# A nanobody against a Streptomyces anti-sigma factor antagonist

An aspartate stood out on one helix of the target, an anti-sigma factor antagonist from Streptomyces. The starting nanobody met it with a tyrosine, an arginine and a phenylalanine. Every structure and binding effect described here was computed, not measured.

Target sequence: MDDNMHTGSATLRTTLTGDGTTVVTLSGELDLLAVIALGPALDDLTTGPRPDVMLDLRPVAFVDCCGLGLLCRARNRVHAAGGRLRLTAPGPGFTRLLRHAGLSDAFDLCQEPVRSIAG

Starting nanobody: DVQLVESGGGVVQPGGSLRLSCVASGYTSGITGMGWYRQAPGKEREKVAHIYNLGFILYADSAKGRFTISRDESKNTVYLQMNSLRPEDTAAYYCRAFDSARDRVYWGQGTLVTVSS

Here is the predicted structure of the unmutated complex.
Amino acid sequence: MDDNMHTGSATLRTTLTGDGTTVVTLSGELDLLAVIALGPALDDLTTGPRPDVMLDLRPVAFVDCCGLGLLCRARNRVHAAGGRLRLTAPGPGFTRLLRHAGLSDAFDLCQEPVRSIAG
Amino acid sequence: DVQLVESGGGVVQPGGSLRLSCVASGYTSGITGMGWYRQAPGKEREKVAHIYNLGFILYADSAKGRFTISRDESKNTVYLQMNSLRPEDTAAYYCRAFDSARDRVYWGQGTLVTVSS
Repeated sequence: MDDNMHTGSATLRTTLTGDGTTVVTLSGELDLLAVIALGPALDDLTTGPRPDVMLDLRPVAFVDCCGLGLLCRARNRVHAAGGRLRLTAPGPGFTRLLRHAGLSDAFDLCQEPVRSIAG
Repeated sequence: DVQLVESGGGVVQPGGSLRLSCVASGYTSGITGMGWYRQAPGKEREKVAHIYNLGFILYADSAKGRFTISRDESKNTVYLQMNSLRPEDTAAYYCRAFDSARDRVYWGQGTLVTVSS
């Protein structure tokens, strides 16, 4: 058991683009600890009418079934509110996880989120 | 229902400090995040800072390094320590609570912060 939950586990950062998209960049490992620690923040970031959210998972080192559940919850919330969820995949292991879960078409996958050049 | 009551606003000179407080009452057990938004005259309401369960915090870029959000151990009170205040920080500051279980947002009535020489 890891008794340092905030180091080496998972975190998130947000940026609001000029056109109103909230870019949520996740890093670390998306597992049960990430669900507990980041779930409330991700729920809050997907509340309201027609949320426009991009999840950038490229800094994510690992996703298991609990982490996939976190992402599915975000998708379900955004879709129910009439919004748009886009996602940058962390790698081919994520695609295999989606396929095994029967979720191959569940996410709008993008190659790379638009990043602010001005920083 | 959840009620949020802010306090701590006022008039302060540039470079000064204020500490805002917000107390939640009612059915607060579902609240998983609390924080502060602000609205300057003629502007849209914007996030300042939000704190979630287990202490995860999000700050707006404009608040980083100058403002500190904290929550007492009961988790029913949130504070915003605002240092190095500037005239552009002048706004109505609203407490906000998020209830994950009910997927609901609650707002306080606001407290006015004026930064002027």

Numbering runs sequentially along each chain rather than by an antibody scheme. The aspartate was target D44. To one side, the nanobody's CDR2 covered a nonpolar patch of target L12, I36, A37, L38, P40 and A41. To the other, CDR3 reached the polar D43, T47 and R77. All swaps were in the nanobody, each mutant being built on the best design so far, the baseline.

## 1. Y52R and L54M

In CDR2, Y52 lay against target P40, A41 and D44 and hydrogen-bonded to D44. L54 touched target I36 and A37, its backbone bonding to H6. Together the swaps were predicted to impair binding severely, and no reliable pose emerged. Arginine could in principle pair with D44, but may be a poor cover for proline and alanine.

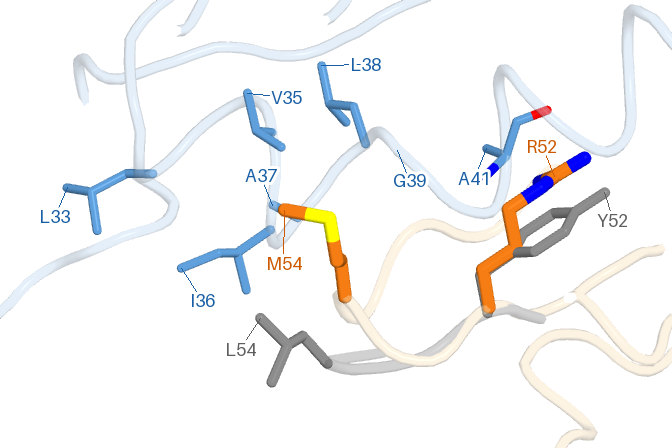
Y52R and L54M laid onto the baseline pose near target I36, A37 and A41, with old side chains gray, new ones orange and target residues blue. Dashes in these pictures mark polar contacts in a single prediction; some don't hold up in repeat predictions, and the text doesn't count them.

## 2. T32G and Y52H

T32 in CDR1 rested on target P40, which Y52 also touched while bonding to D44. The mutant underperformed badly in silico and could not be placed with confidence. Both swaps shrank side chains around P40, and histidine may fall short of D44.

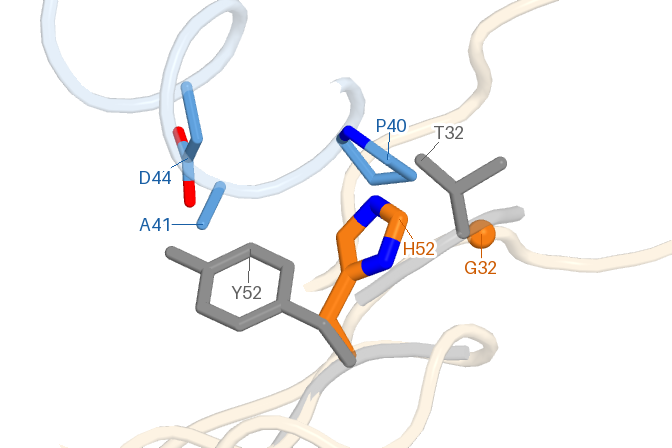
T32G and Y52H laid onto the baseline pose beside target P40, A41 and D44.

## 3. V105Y

V105 in CDR3 only grazed target T47. Tyrosine here was predicted to impair binding sharply, leaving no trustworthy pose. So faint a contact does not explain the loss, though a large ring may have crowded the interface or disturbed the loop.

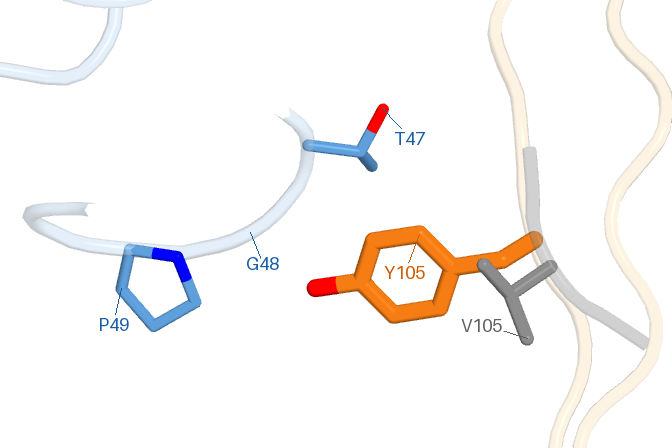
V105Y with target T47, G48 and P49.

## 4. L54S and F98K

L54 covered target I36 and A37, while F98 in CDR3 lay over D43 and D44. This pair fell far below the baseline in silico, with no dependable placement. Lysine looks suited to two aspartates, but added charge may not repay the nonpolar surface lost at both positions.

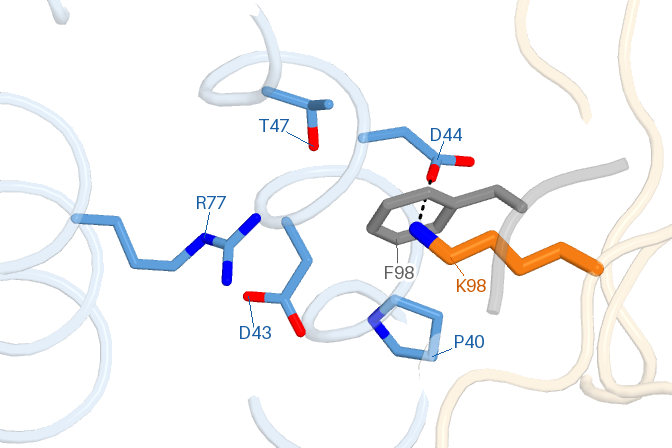
F98K with target D43, D44 and T47.

## 5. Y52F and F98L

Both original rings touched target D44, and Y52 also hydrogen-bonded to it. The swaps were predicted to impair binding heavily, and the pose became uncertain. Phenylalanine lacks the bonding hydroxyl and leucine offers no flat face, so either change could have been responsible.

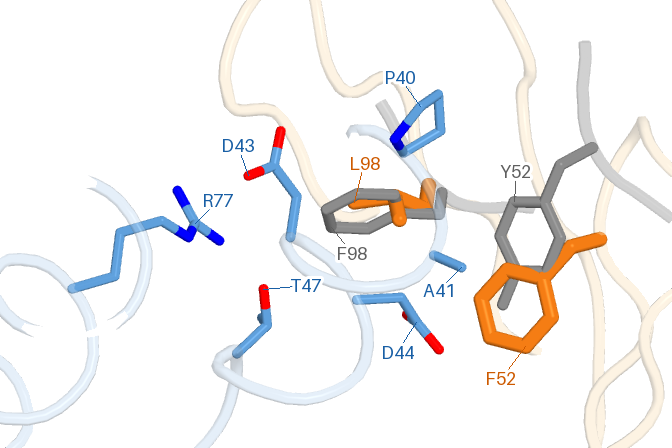
Y52F and F98L with target P40, A41, D43 and D44.

## 6. R96F and D103V

These CDR3 residues made salt bridges, R96 to target D44 and D103 to target R77, and D103 also hydrogen-bonded to T47. The mutant underperformed by a wide margin in silico, yielding no credible complex. Nonpolar replacements would probably leave both target charges unpaired.

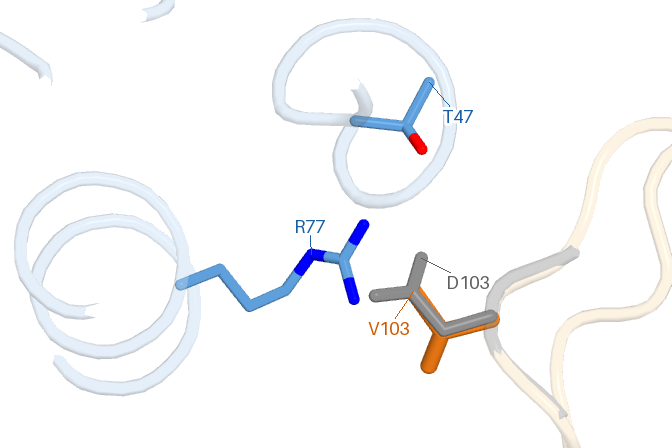
D103V laid onto the baseline pose near target T47 and R77.

## 7. T32W and Y52F

T32 and Y52 shared target P40, with the tyrosine also bonding to D44. A large impairment of binding was predicted, and the nanobody found no settled position. The missing hydroxyl was again a suspect, but tryptophan might equally have been too bulky beside P40.

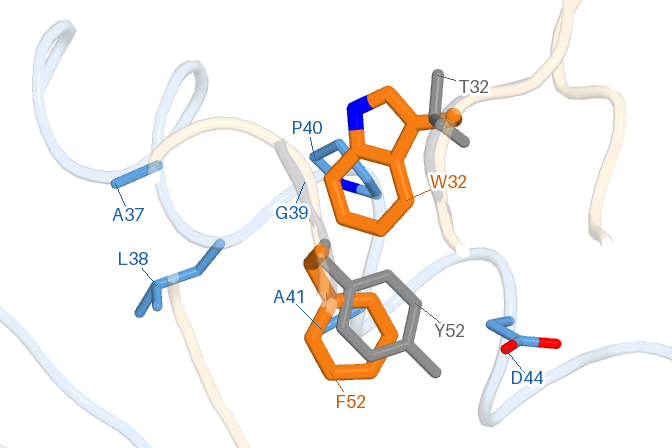
T32W and Y52F laid onto the baseline pose near target P40, A41 and D44.

## 8. T32S and F56I

T32 touched target P40, and F56 in CDR2 spanned L12, L38 and A41. The pair was predicted to improve binding and became the baseline. S32 kept P40, while I56 retained only L38. The pose shifted, and nanobody L58 gained a contact with target T14. Smaller side chains perhaps let CDR2 settle differently against the strand, though neither swap could be credited alone.

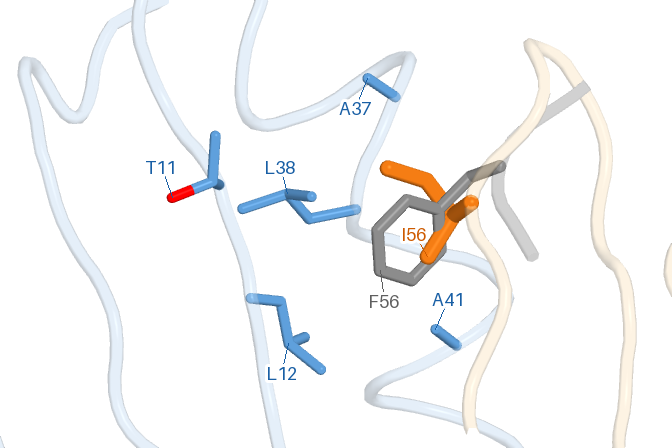
F56I with target L12, L38 and A41.

## 9. L58I and F98G

L58 in CDR2 now lay against target L12, T14 and L45, and F98 still covered D43 and D44. In silico the mutant underperformed drastically, with no convincing pose. Glycine was the harsher change, removing a whole ring and probably loosening CDR3, but this pair could not assign blame.

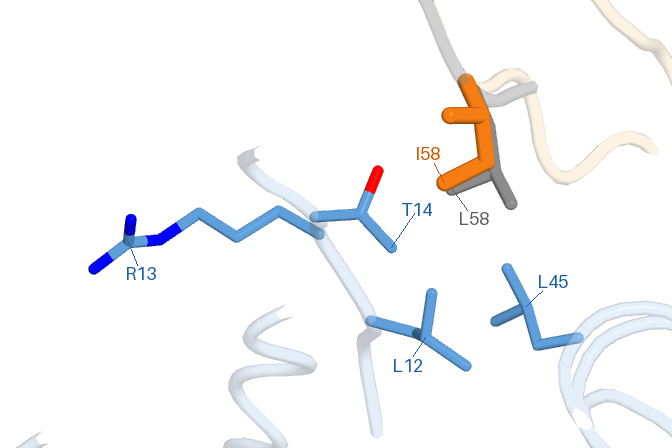
L58I laid onto the baseline pose beside target L12, T14 and L45.

## 10. R96N and V105S

R96 formed a salt bridge with target D44, and V105 brushed T47. These swaps were predicted to impair binding greatly, and no pose could be trusted. Asparagine is too short and neutral to replace arginine, making the lost bridge a likely cause, although the serine may have contributed.

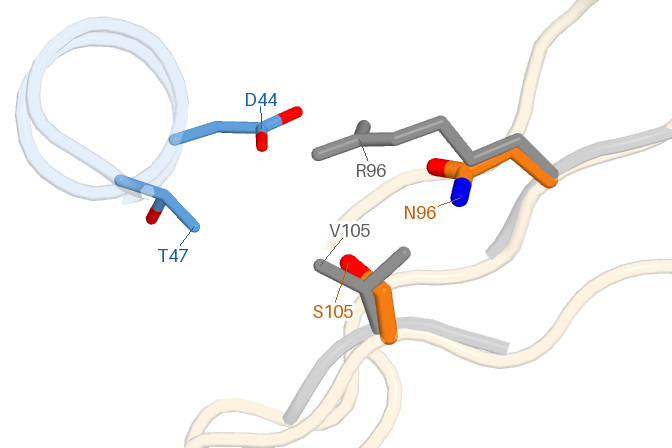
R96N and V105S laid onto the baseline pose near target D44 and T47.

## 11. Y52K

This swap changed only the tyrosine that covered target P40 and A41 and bonded to D44. The mutant underperformed markedly in silico and lacked a reliable pose. A positive charge near D44 apparently could not replace a rigid ring carrying a well-placed hydroxyl.

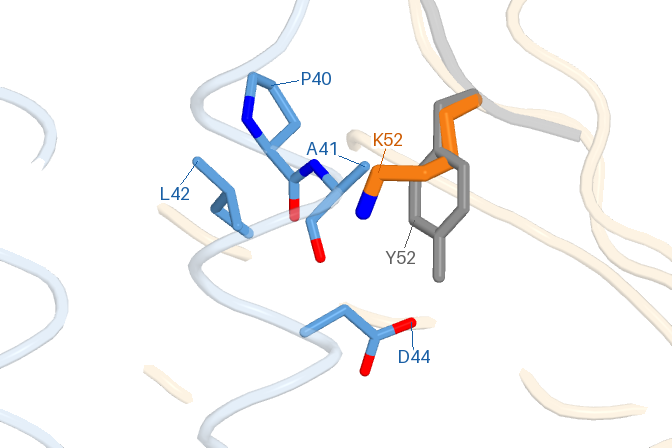
Y52K laid onto the baseline pose beside target P40, A41 and D44.

## 12. V105L

V105 had only a glancing contact with target T47. Leucine left predicted binding essentially unchanged and was not kept. It met T47 more fully, nanobody H50 and N53 picked up target D44 and A41 respectively, and R96 bonded to the D44 backbone. The position seemed to accommodate leucine, unlike tyrosine, but the extra contacts brought no clear benefit.

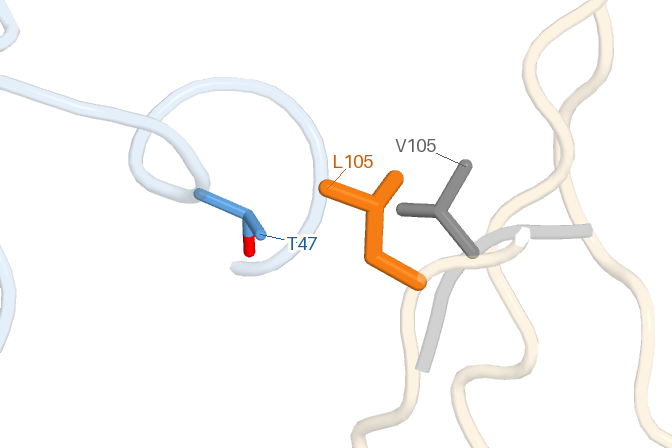
V105L with target T47.

## 13. Y52R and Y59L

Y52 sat on target P40, A41 and D44, whereas Y59, also in CDR2, made no lasting target contact. Binding was predicted to be strongly impaired, and the complex was poorly defined. Arginine at 52 had now fared badly with two different partner swaps, pointing toward the lost tyrosine.

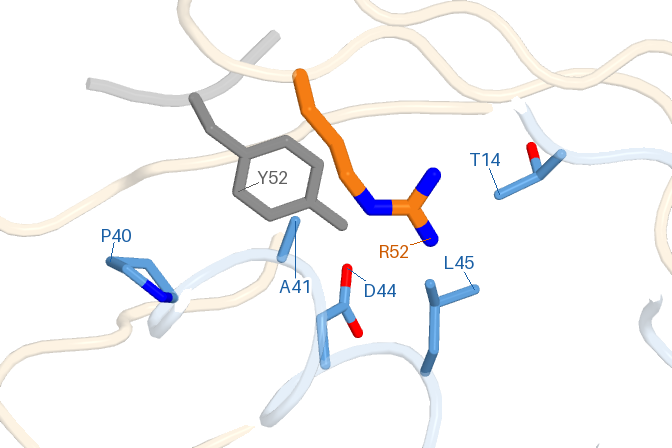
Y52R with target P40, A41 and D44.

## 14. S100R

S100 in CDR3 touched target P40 and hydrogen-bonded to D43. The mutant ran level with the baseline in silico and was set aside. R100 lay along G39, P40 and D43 and formed a salt bridge with D43, while nanobody H50 gained D44. The arginine also approached target R73, so repulsion may have cancelled the attraction.

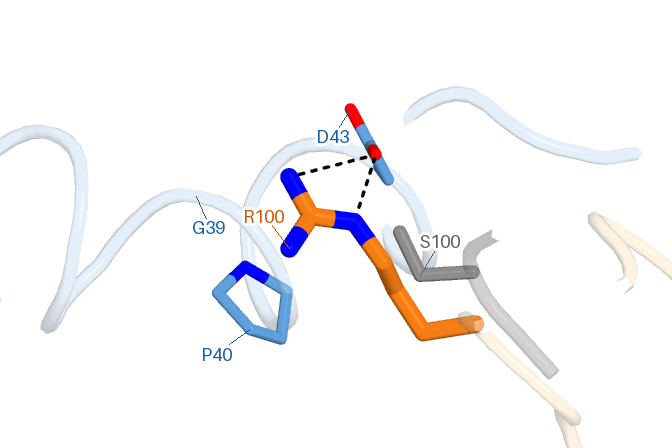
S100R with target G39, P40 and D43.

## 15. D103Y

D103 held a salt bridge with target R77. Tyrosine made little difference to predicted binding, so the aspartate stayed. Y103 instead lay against target R73 and hydrogen-bonded to it, plausibly trading one arginine contact for a comparable one. The R77 bridge thus looked replaceable, casting more suspicion on R96F in mutant 6.

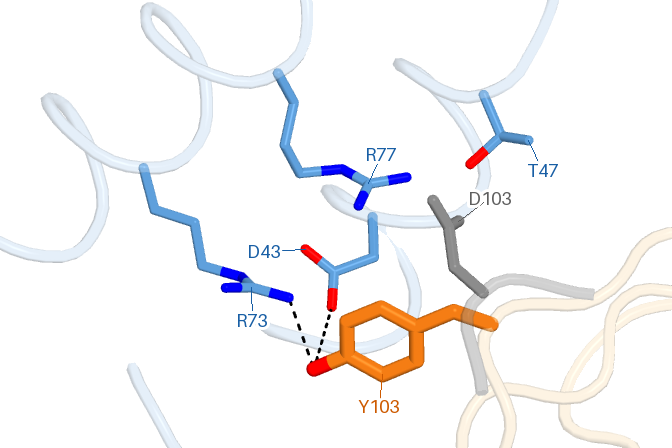
D103Y with target T47, R73 and R77.

## 16. L58I

L58 touched target L12, T14 and L45. With isoleucine as its only change, the mutant outperformed the baseline in silico and replaced it. I58 touched the same residues, so the contacts did not explain the gain, though its branching may have suited the local backbone. The result also implicated F98G in the loss seen with mutant 9.

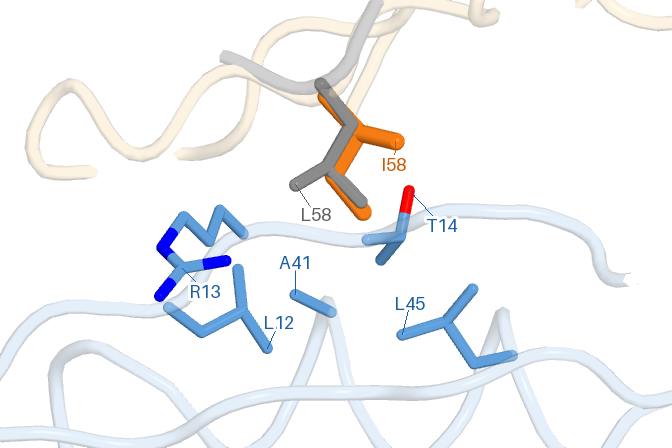
L58I with target L12, T14 and L45.

## 17. Y52W

Y52 still covered target P40 and A41 and hydrogen-bonded to D44. Tryptophan was predicted to impair binding profoundly, with no well-supported pose. It is aromatic and can donate a hydrogen bond, but is wider and holds its donor elsewhere. The site appeared to need tyrosine's particular geometry.

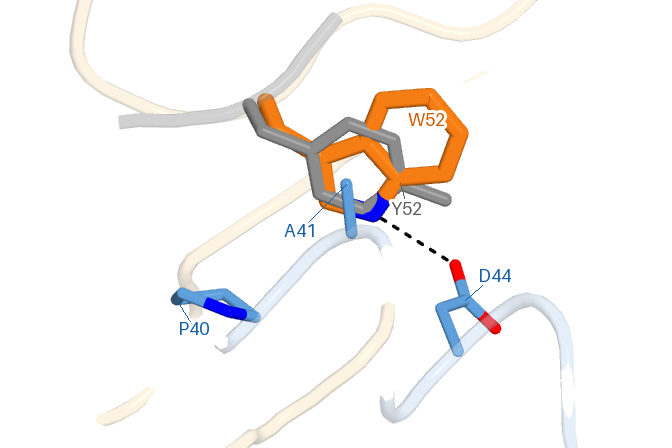
Y52W with target P40, A41 and D44.

## 18. N53D and L54G

In CDR2, N53 skimmed target P40, while L54 touched I36 and A37 and bonded through its backbone to H6. The swaps were predicted to improve binding, and both were carried forward. D53 still skimmed P40, and G54 only brushed M5, H6, I36 and A37.

Nanobody I56 gained target A41 and F98 gained T47, while I58 lost T14, S100 lost P40 and D61 lost a hydrogen bond to T15. Aspartate and glycine both suit tight turns, so the pair may have relaxed the loop, but their contributions were not separated.

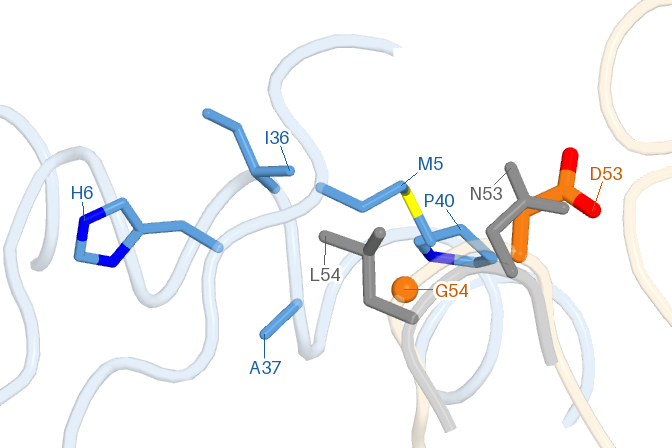
N53D and L54G with target H6, I36, A37 and P40.

## 19. D53W and G54I

D53 lay lightly on target P40, and G54 just reached M5, H6, I36 and A37. The mutant underperformed substantially in silico. W53 found no steady contact, I54 met A37, and the pose shifted. Nanobody I58 regained target T14, but I56 lost A41, F98 lost T47, and D103 lost a hydrogen bond to T47. Two bulky residues may have strained the turn and displaced contacts as far away as CDR3.

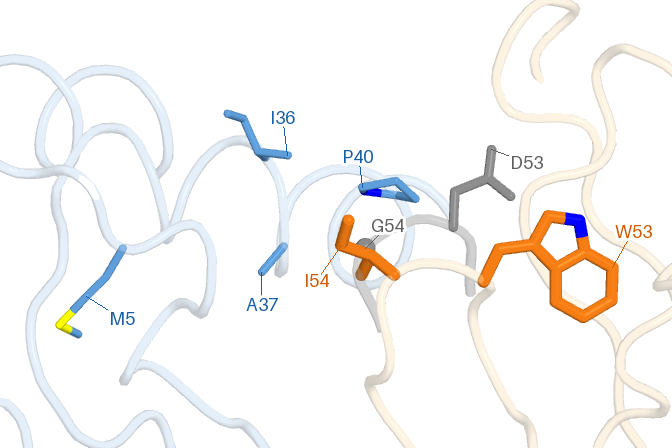
D53W and G54I with target M5, I36, A37 and P40.

## The final design and what the target favors

Mutant 18 was the best overall, carrying T32S, N53D, L54G, F56I and L58I. It far outperformed the starting nanobody in silico, with a confidently predicted interface.

Final nanobody: DVQLVESGGGVVQPGGSLRLSCVASGYTSGISGMGWYRQAPGKEREKVAHIYDGGIIIYADSAKGRFTISRDESKNTVYLQMNSLRPEDTAAYYCRAFDSARDRVYWGQGTLVTVSS

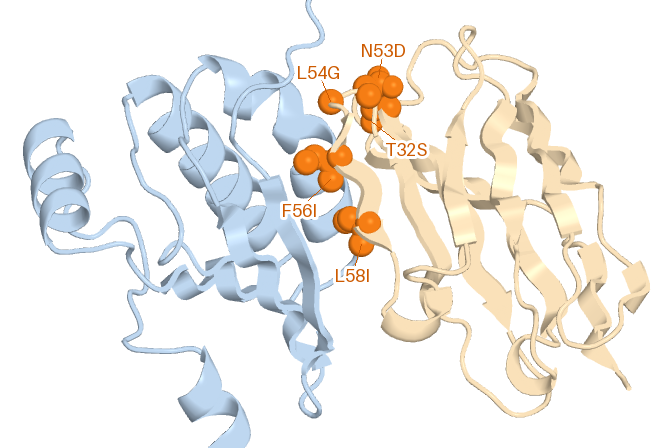
The whole final complex, with the target pale blue, the nanobody pale orange and side chains that differ from the start as orange spheres.

The predictions favored keeping the nanobody residues gathered around target D44. Y52 supplied a ring over P40 and A41 and a hydrogen bond to D44, and every mutant that changed it fared far worse. R96 supplied the salt bridge, and F98 covered D43, D44 and T47. The case for these two was less direct, since neither was swapped alone.

On the nonpolar patch, the models favored isoleucine at 56, against target L12, L38 and A41, and at 58, against L12. Serine at 32 and the aspartate and glycine at 53 and 54 also belonged to the best design, although these, like I56, arrived in pairs.

The polar edge was more permissive. S100 bonded to target D43 and D103 to T47 and R77, yet arginine at 100 or tyrosine at 103 did about as well. The predictions argued against tyrosine at 105, bulk at both 53 and 54, and above all any swap that stripped target D44 of its partners.